Engineer: An isoleucine sits among the binder's contacts on a helix of the target, a polymerase nucleotidyl transferase domain-containing protein. What surrounds it?

The target sequence is MRLKTSKRGIKEIEYLLPKIKQHMVDTYGGRLESVVLFGSFAKNNATSGSDIDIAIILKGDVNTSREIDRIIGFISDTGLEHDELISILPVSSDDIDNSAWPLYKSLREEGVAI

The starting 65-residue minibinder is MIKFFFDPKNASYSEIYNALKYYKRSGPEDFLEALEILAEFSSSDERKRRIIELFAKFFIKAYLR

Predicted starting complex, target first:
């Protein structure tokens, strides 16, 4: 890997966050409970190879594959335009409050609502 | 050797996306092979091609610049 080791954080990608948020609002309407930045960008510890990790918190049952299929056009087009890999985690609101999985713990403790 | 838990001829968008996220971390040889296989079977689907193009750009940045 030939990436520079300098750290990246929220500041470098914050210009994209309103676009990401707006797309999710447009797609999900009232079903959308929140959009949360997590992972290395939320911790200001990203590198040039890091994904922008976004959780979308949705009311009701969540089928991860279906929700990814619904938004993948936006993810791929935006990623190509801005040279960023946007990584989406669809999560039911019940799961984010109750799960002991390390990923969901990271969302609760380190996530930044956008 | 690349292994997909789906048929690449009939892959969904999420299957392609998740496989490429996985292989992005597997080193250059496996990542490139995954890109090549999925590109071969996705040539007629513009959305699949754009997903693959996104990951191919990251391969180039990581290993070929």
């Amino acid at each position: 890997m030939r990436l520079k080791t300098s750290k990246r954080g929220i500041k470098e990608i914050e210009y994209l966050l309103p676009k990401i948020k707006q797309h999710m609002v447009d797609t999900y309407g009232g079903r959308l409970e929140s959009v949360v930045l997590f992972g290395s960008f939320a911790k200001n510890n990203a590198t040039s190879g890091s994904d922008i990790d976004i959780a979308i918190i949705l009311k009701g049952d969540v089928n991860t594959s279906r929700e990814i299929d619904r938004i993948i056009g936006f993810i791929s087009d935006t990623g190509l335009e801005h040279d960023e890999l946007i990584s989406i985690l669809p999560v039911s609101s019940d799961d984010i409050d109750n799960s002991a999985w390390p990923l969901y713990k990271s969302l609760r403790e380190e996530g930044v609502a956008i | 050797m690349i292994k997909f838990f789906f048929d690449p001829k009939n892959a969904s968008y999420s299957e392609i996306y998740n496989a490429l996220k996985y292989y992005k971390r597997s080193g250059p040889e496996d990542f490139l092979e995954a890109l090549e296989i999925l590109a071969e079977f996705s040539s007629s689907d513009e959305r699949k091609r754009r997903i693959i193009e996104l990951f191919a750009k990251f391969f180039i940045k990581a290993y070929l610049r």

Analyst: That is Ile72, part of a nonpolar stretch running from Ile68 to Leu85, flanked by the acidic Asp51, Asp69, Asp77 and Asp83. The binder presents its first and third helices to this surface. All structures and outcomes here are computed predictions, with nothing measured in an assay.

Engineer: The first round is K57V, in the binder's third helix. How does it fare?

Analyst: It ranks far lower. Lys57 forms a salt bridge with target Asp83, while the valine variant has no reliable predicted placement. A short, uncharged side chain probably cannot serve this acidic spot.

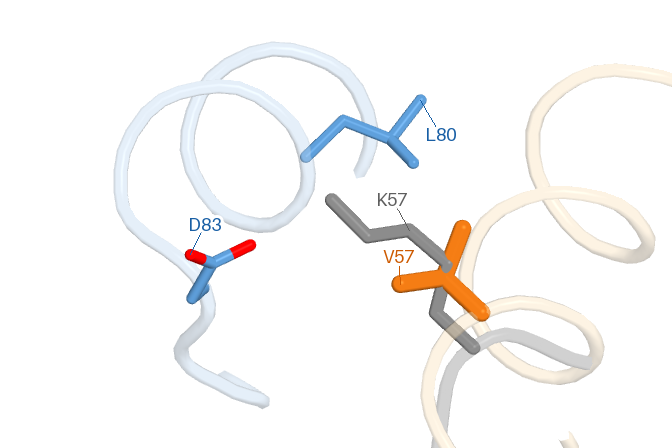
K57V beside target Leu80 and Asp83, with the old side chain gray, the new one orange and target residues blue. Here and below, any dashes link polar atoms that lie close in one sampled model; the discussion ignores those that don't recur across predictions.

Engineer: What about R47N, earlier in that helix?

Analyst: That ranks lower. Arg47 rests against target Gly73, whereas asparagine touches Ile72. Binder Tyr13 gains contact with target Asp69, but binder Arg50 loses target Leu80. Arginine's reach or charge may matter here.

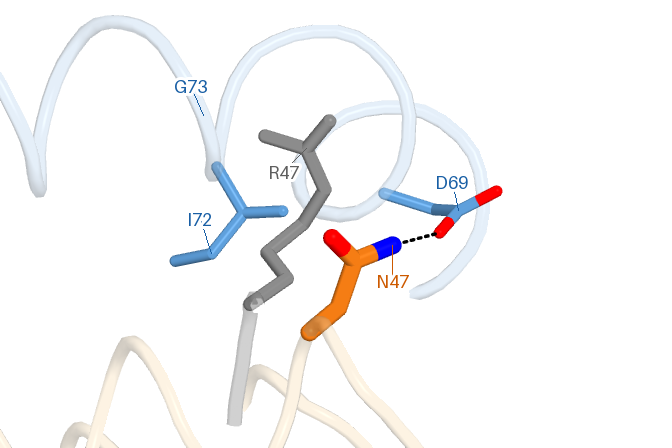
R47N with target Asp69, Ile72 and Gly73.

Engineer: And R47T?

Analyst: Lower as well. Threonine gives up Gly73 and only grazes target Ile72. The binder also loses the contacts of Tyr17 with target Ile68 and Arg50 with Leu80, plus Lys24's salt bridge to Asp51. Both replacements are short and neutral, so they cannot separate length from charge.

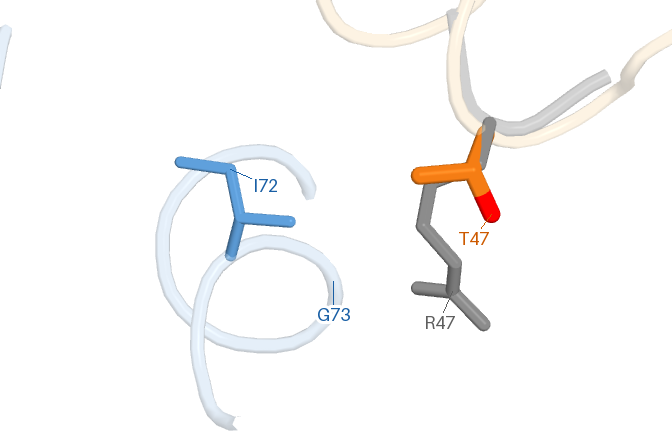
R47T with target Ile72 and Gly73.

Engineer: What does R50W do, one helical turn along?

Analyst: The design ranks far lower. Arg50 pairs with target Asp77 and lies against Leu80; with tryptophan, the complex becomes uncertain. A bulky, largely nonpolar ring seems poorly suited beside that carboxylate.

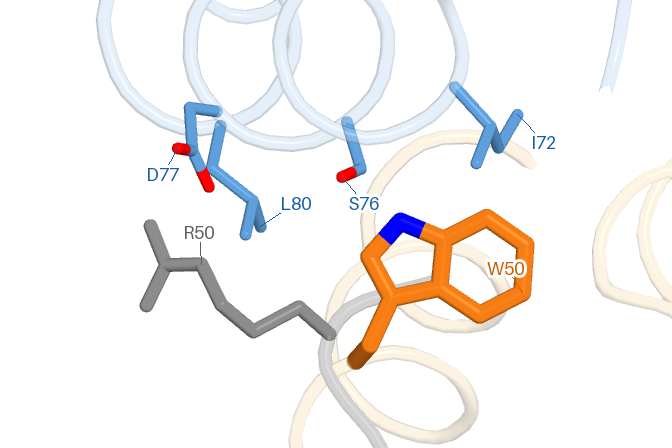
R50W laid onto the earlier design's pose, with target Ile72, Ser76, Asp77 and Leu80.

Engineer: How does L54F compare, in the middle of that helix?

Analyst: Far lower, and no dependable pose emerges. Leu54 nestles against target Gly79, Leu80 and Leu85. Glycine's lack of a side chain leaves room for a neighbor, but perhaps not for a rigid aromatic ring.

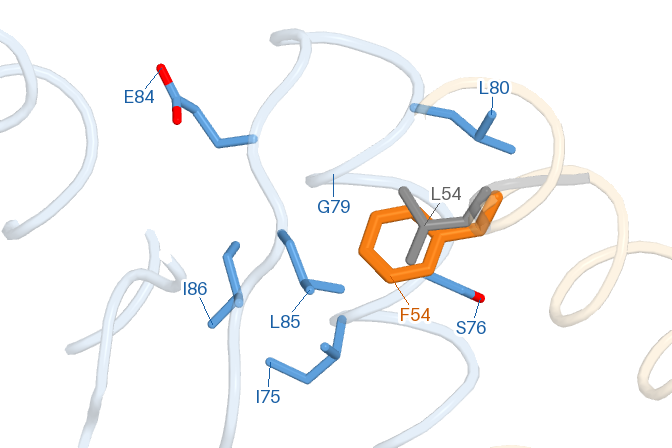
L54F with target Ile75, Ser76, Gly79, Leu80, Glu84, Leu85 and Ile86.

Engineer: Where does K57R land?

Analyst: It ranks higher and becomes the working design. Arginine keeps lysine's salt bridge to target Asp83, while adding packing against Leu80 and a hydrogen bond to its backbone. Binder Phe58 also gains target Gly49, and binder Lys61 pairs with Asp83. The longer side chain and its broad guanidinium group plausibly let one residue serve both the acid and the leucine.

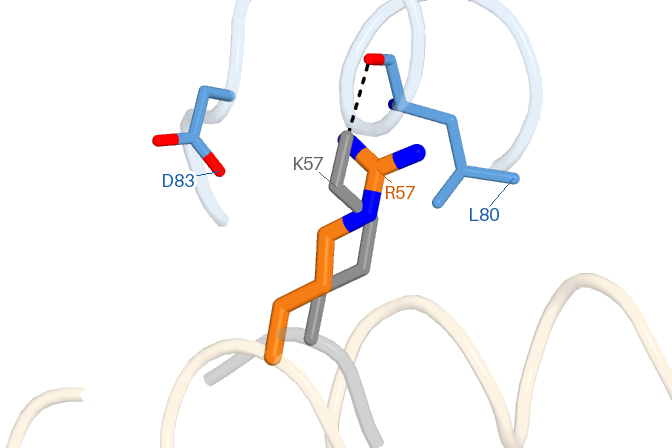
K57R with target Leu80 and Asp83.

Engineer: What comes of I52V, also in the third helix?

Analyst: The rank is essentially unchanged, so Ile52 stays. Neither side chain holds a steady contact with the target. Binder Lys24 loses its hydrogen bond to the target's Gly49 backbone and Phe58 leaves Glu84, at no evident cost.

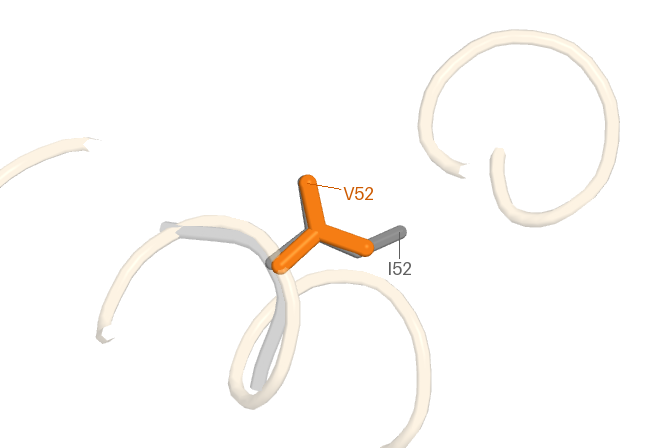
I52V, with no target residue near enough to draw.

Engineer: What happens with L54M?

Analyst: It ranks far lower. Leucine's fit against target Gly79, Leu80 and Leu85 gives way to a complex that cannot be modelled with confidence. Methionine and phenylalanine are both hydrophobic, so leucine's compact, branched shape appears to be what counts.

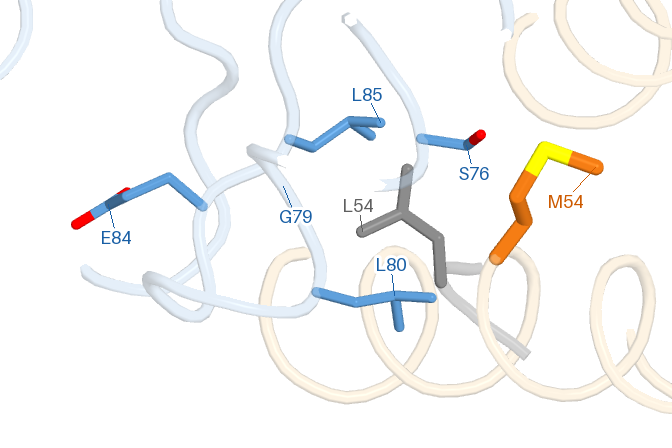
L54M laid onto the earlier design's pose, with target Ser76, Gly79, Leu80, Glu84 and Leu85.

Engineer: And R50M?

Analyst: This too ranks far below the working design, with no trustworthy placement. Methionine could in principle cover target Leu80 as arginine does, but offers Asp77 no good partner. Together with tryptophan, it suggests this position needs a polar tip.

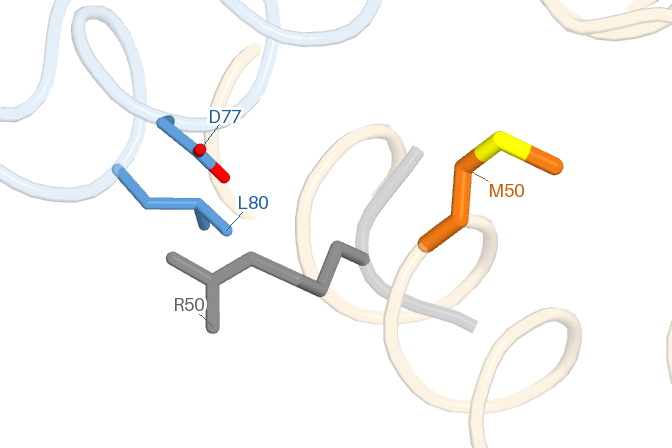
R50M laid onto the earlier design's pose, with target Asp77 and Leu80.

Engineer: In the binder's first helix, how does S14R do?

Analyst: It ranks lower. Ser14 sits against target Ser65 and Ile68 and hydrogen-bonds to Asp69, partly through its own backbone. Arginine keeps the packing and trades those bonds for a salt bridge. Meanwhile binder Tyr17 loses target Ile68 and its bond to the Ile88 backbone, and binder Ile51 loses Ile72. The larger residue may displace its neighbors, outweighing the new charge pair.

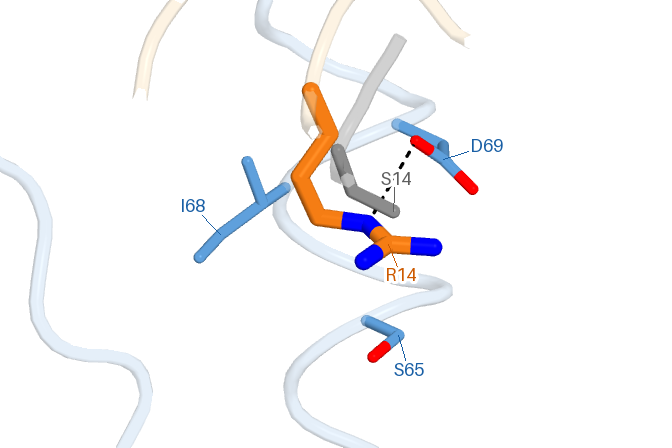
S14R with target Ser65, Ile68 and Asp69.

Engineer: What about K21Q, further along that helix?

Analyst: It ranks higher and joins Arg57 in the working design. Glutamine hydrogen-bonds to Ser87 on a target strand, just as lysine does. Binder Lys24's bond to the target's Gly49 backbone and Phe58's contact with Glu84 drop out. A neutral amide may suit the serine better than a charge, though the contacts do not explain the gain.

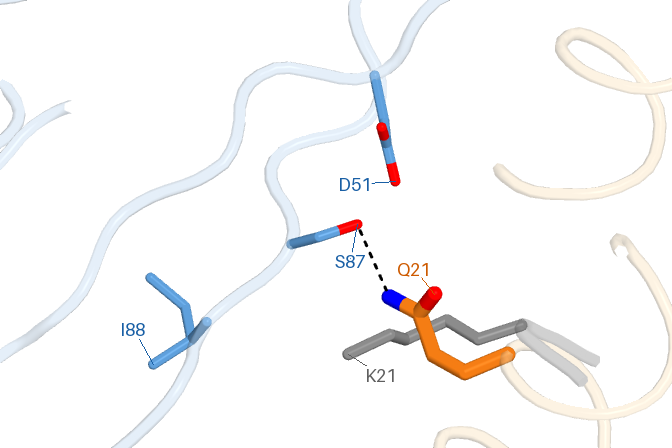
K21Q with target Asp51, Ser87 and Ile88.

Engineer: What is the result for S14T?

Analyst: A lower rank. Threonine still touches target Ser65 and Ile68, but serine's hydrogen bonds to Asp69 are replaced by one to that residue's backbone. Binder Tyr17 again loses the Ile88 backbone, and binder Arg47 loses Gly73 and a salt bridge to Asp77. Even an added methyl group seems to crowd this spot.

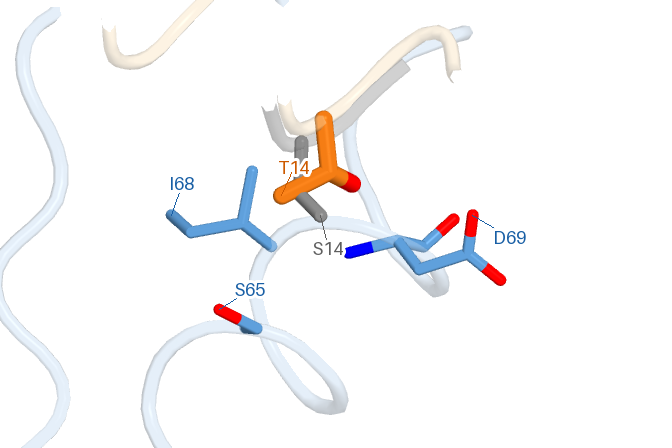
S14T with target Ser65, Ile68 and Asp69.

Engineer: How does R50Q turn out?

Analyst: It ranks about level, and Arg50 is retained. Glutamine keeps target Leu80 but gives up the salt bridge to Asp77. Binder Arg57's pairing with Asp83, which comes and goes between models, reappears. So the charge at position 50 looks dispensable, provided the tip remains polar.

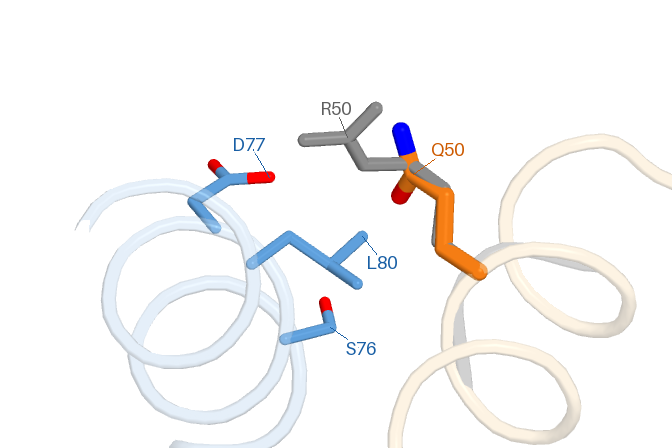
R50Q with target Ser76, Asp77 and Leu80.

Engineer: And K61Q, near the binder's C-terminus?

Analyst: That substitution ranks far lower. Lys61 hydrogen-bonds to the backbone of target Asp83, while lying near the like-charged Arg8. Glutamine would remove that repulsion, yet the variant has no convincing pose. Lysine's reach and attraction to the acidic loop probably matter more than the nearby positive charge.

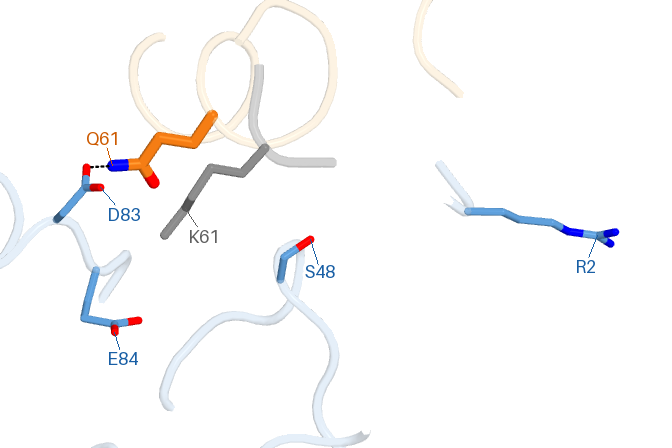
K61Q with target Arg2, Ser48, Asp83 and Glu84.

Engineer: What does A62K do next door?

Analyst: It ranks higher and is carried into the working design. Alanine and lysine each only brush target Gly49, so direct contacts leave the improvement unexplained. Added positive charge near an acidic surface is one possibility.

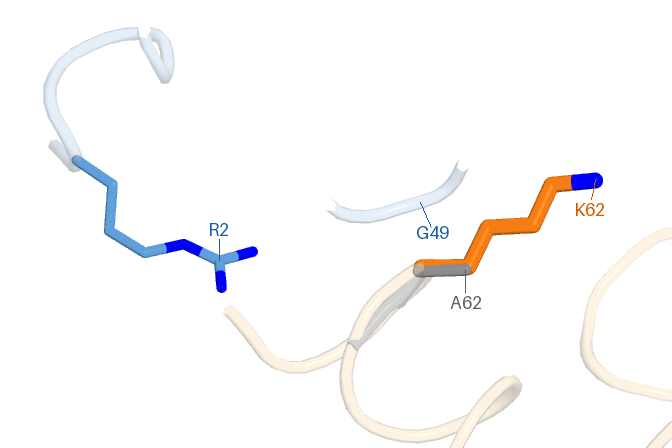
A62K with target Arg2 and Gly49.

Engineer: How does R50K fare?

Analyst: The ranking holds steady, so arginine stays. Lysine preserves both the salt bridge to target Asp77 and the packing on Leu80, and binder Arg57 again pairs with Asp83. This fits the pattern at position 50, where flexible side chains with polar ends are tolerated.

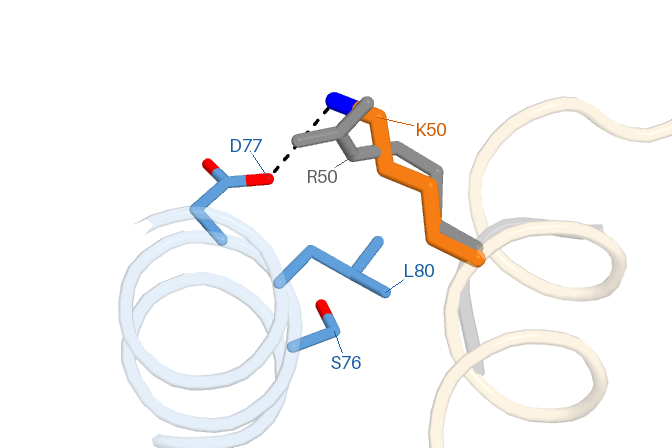
R50K with target Ser76, Asp77 and Leu80.

Engineer: What about S44K, in a binder loop?

Analyst: It ranks much the same and is not kept. Neither serine nor lysine touches the target consistently, so extra positive charge evidently does not help everywhere.

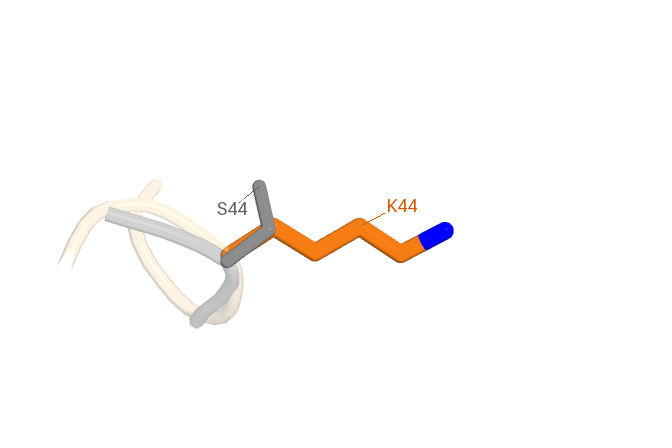
S44K, with no target residue within drawing range.

Engineer: And F58L, in the third helix?

Analyst: Leucine ranks lower. Phe58 spreads across target Gly49, Ser50, Asp51 and Leu85, while leucine reaches only Gly49 and Leu85. Binder Arg57 regains its Asp83 salt bridge, but that does not compensate. The broad ring probably covers this loop surface better.

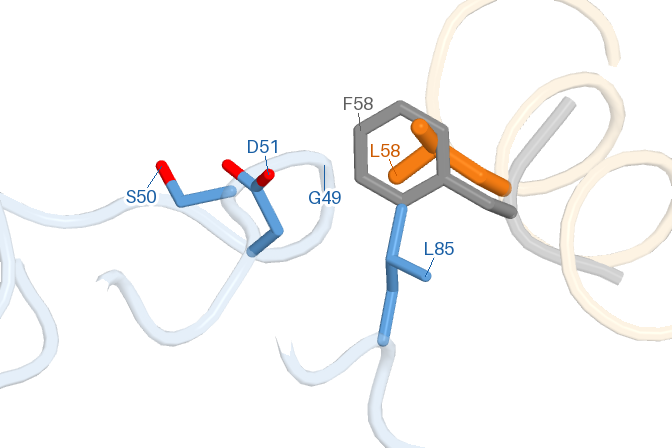
F58L with target Gly49, Ser50, Asp51 and Leu85.

Engineer: Which design ranks highest overall?

Analyst: The one carrying K57R, K21Q and A62K. It ranks far above the start, and its predicted interface is confident.

Its sequence is MIKFFFDPKNASYSEIYNALQYYKRSGPEDFLEALEILAEFSSSDERKRRIIELFARFFIKKYLR

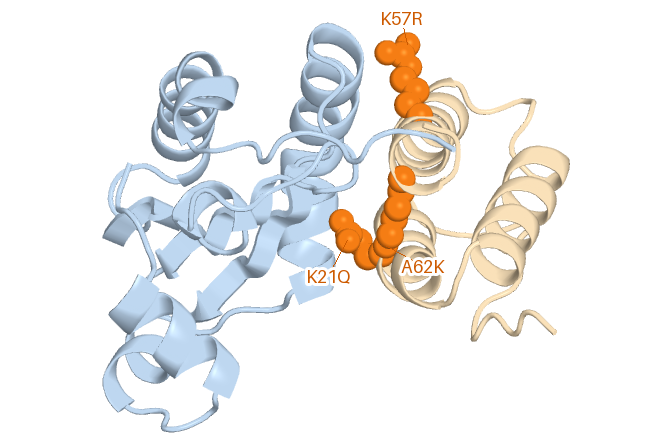
The final complex, with the target pale blue, the binder pale orange and side chains that differ from the start as orange spheres.

Engineer: What does this target want from a binder?

Analyst: The predictions favor a closely fitted nonpolar center. Binder Leu54 belongs against target Gly79, Leu80 and Leu85, with Phe58 covering the adjacent loop. Tyr13, Tyr17 and Ile51 gather around target Ile72, and Tyr17 also bonds to the backbones of Ile86 and Ile88, though those binder residues are untested by substitution.

Around that center, they favor long, basic side chains: Arg47 toward target Gly73, Ser76 and Asp77, Arg57 toward Leu80, and Lys61 toward Asp83. Position 50 accepts arginine, lysine or glutamine. A small serine suits position 14, glutamine suits 21, and lysine helps at 62 for unclear reasons.

The changes they disfavor are reshaping Leu54, shrinking Phe58, enlarging Ser14, putting a nonpolar side chain at 50, and swapping the basic residues at 47, 57 or 61 for shorter, neutral ones.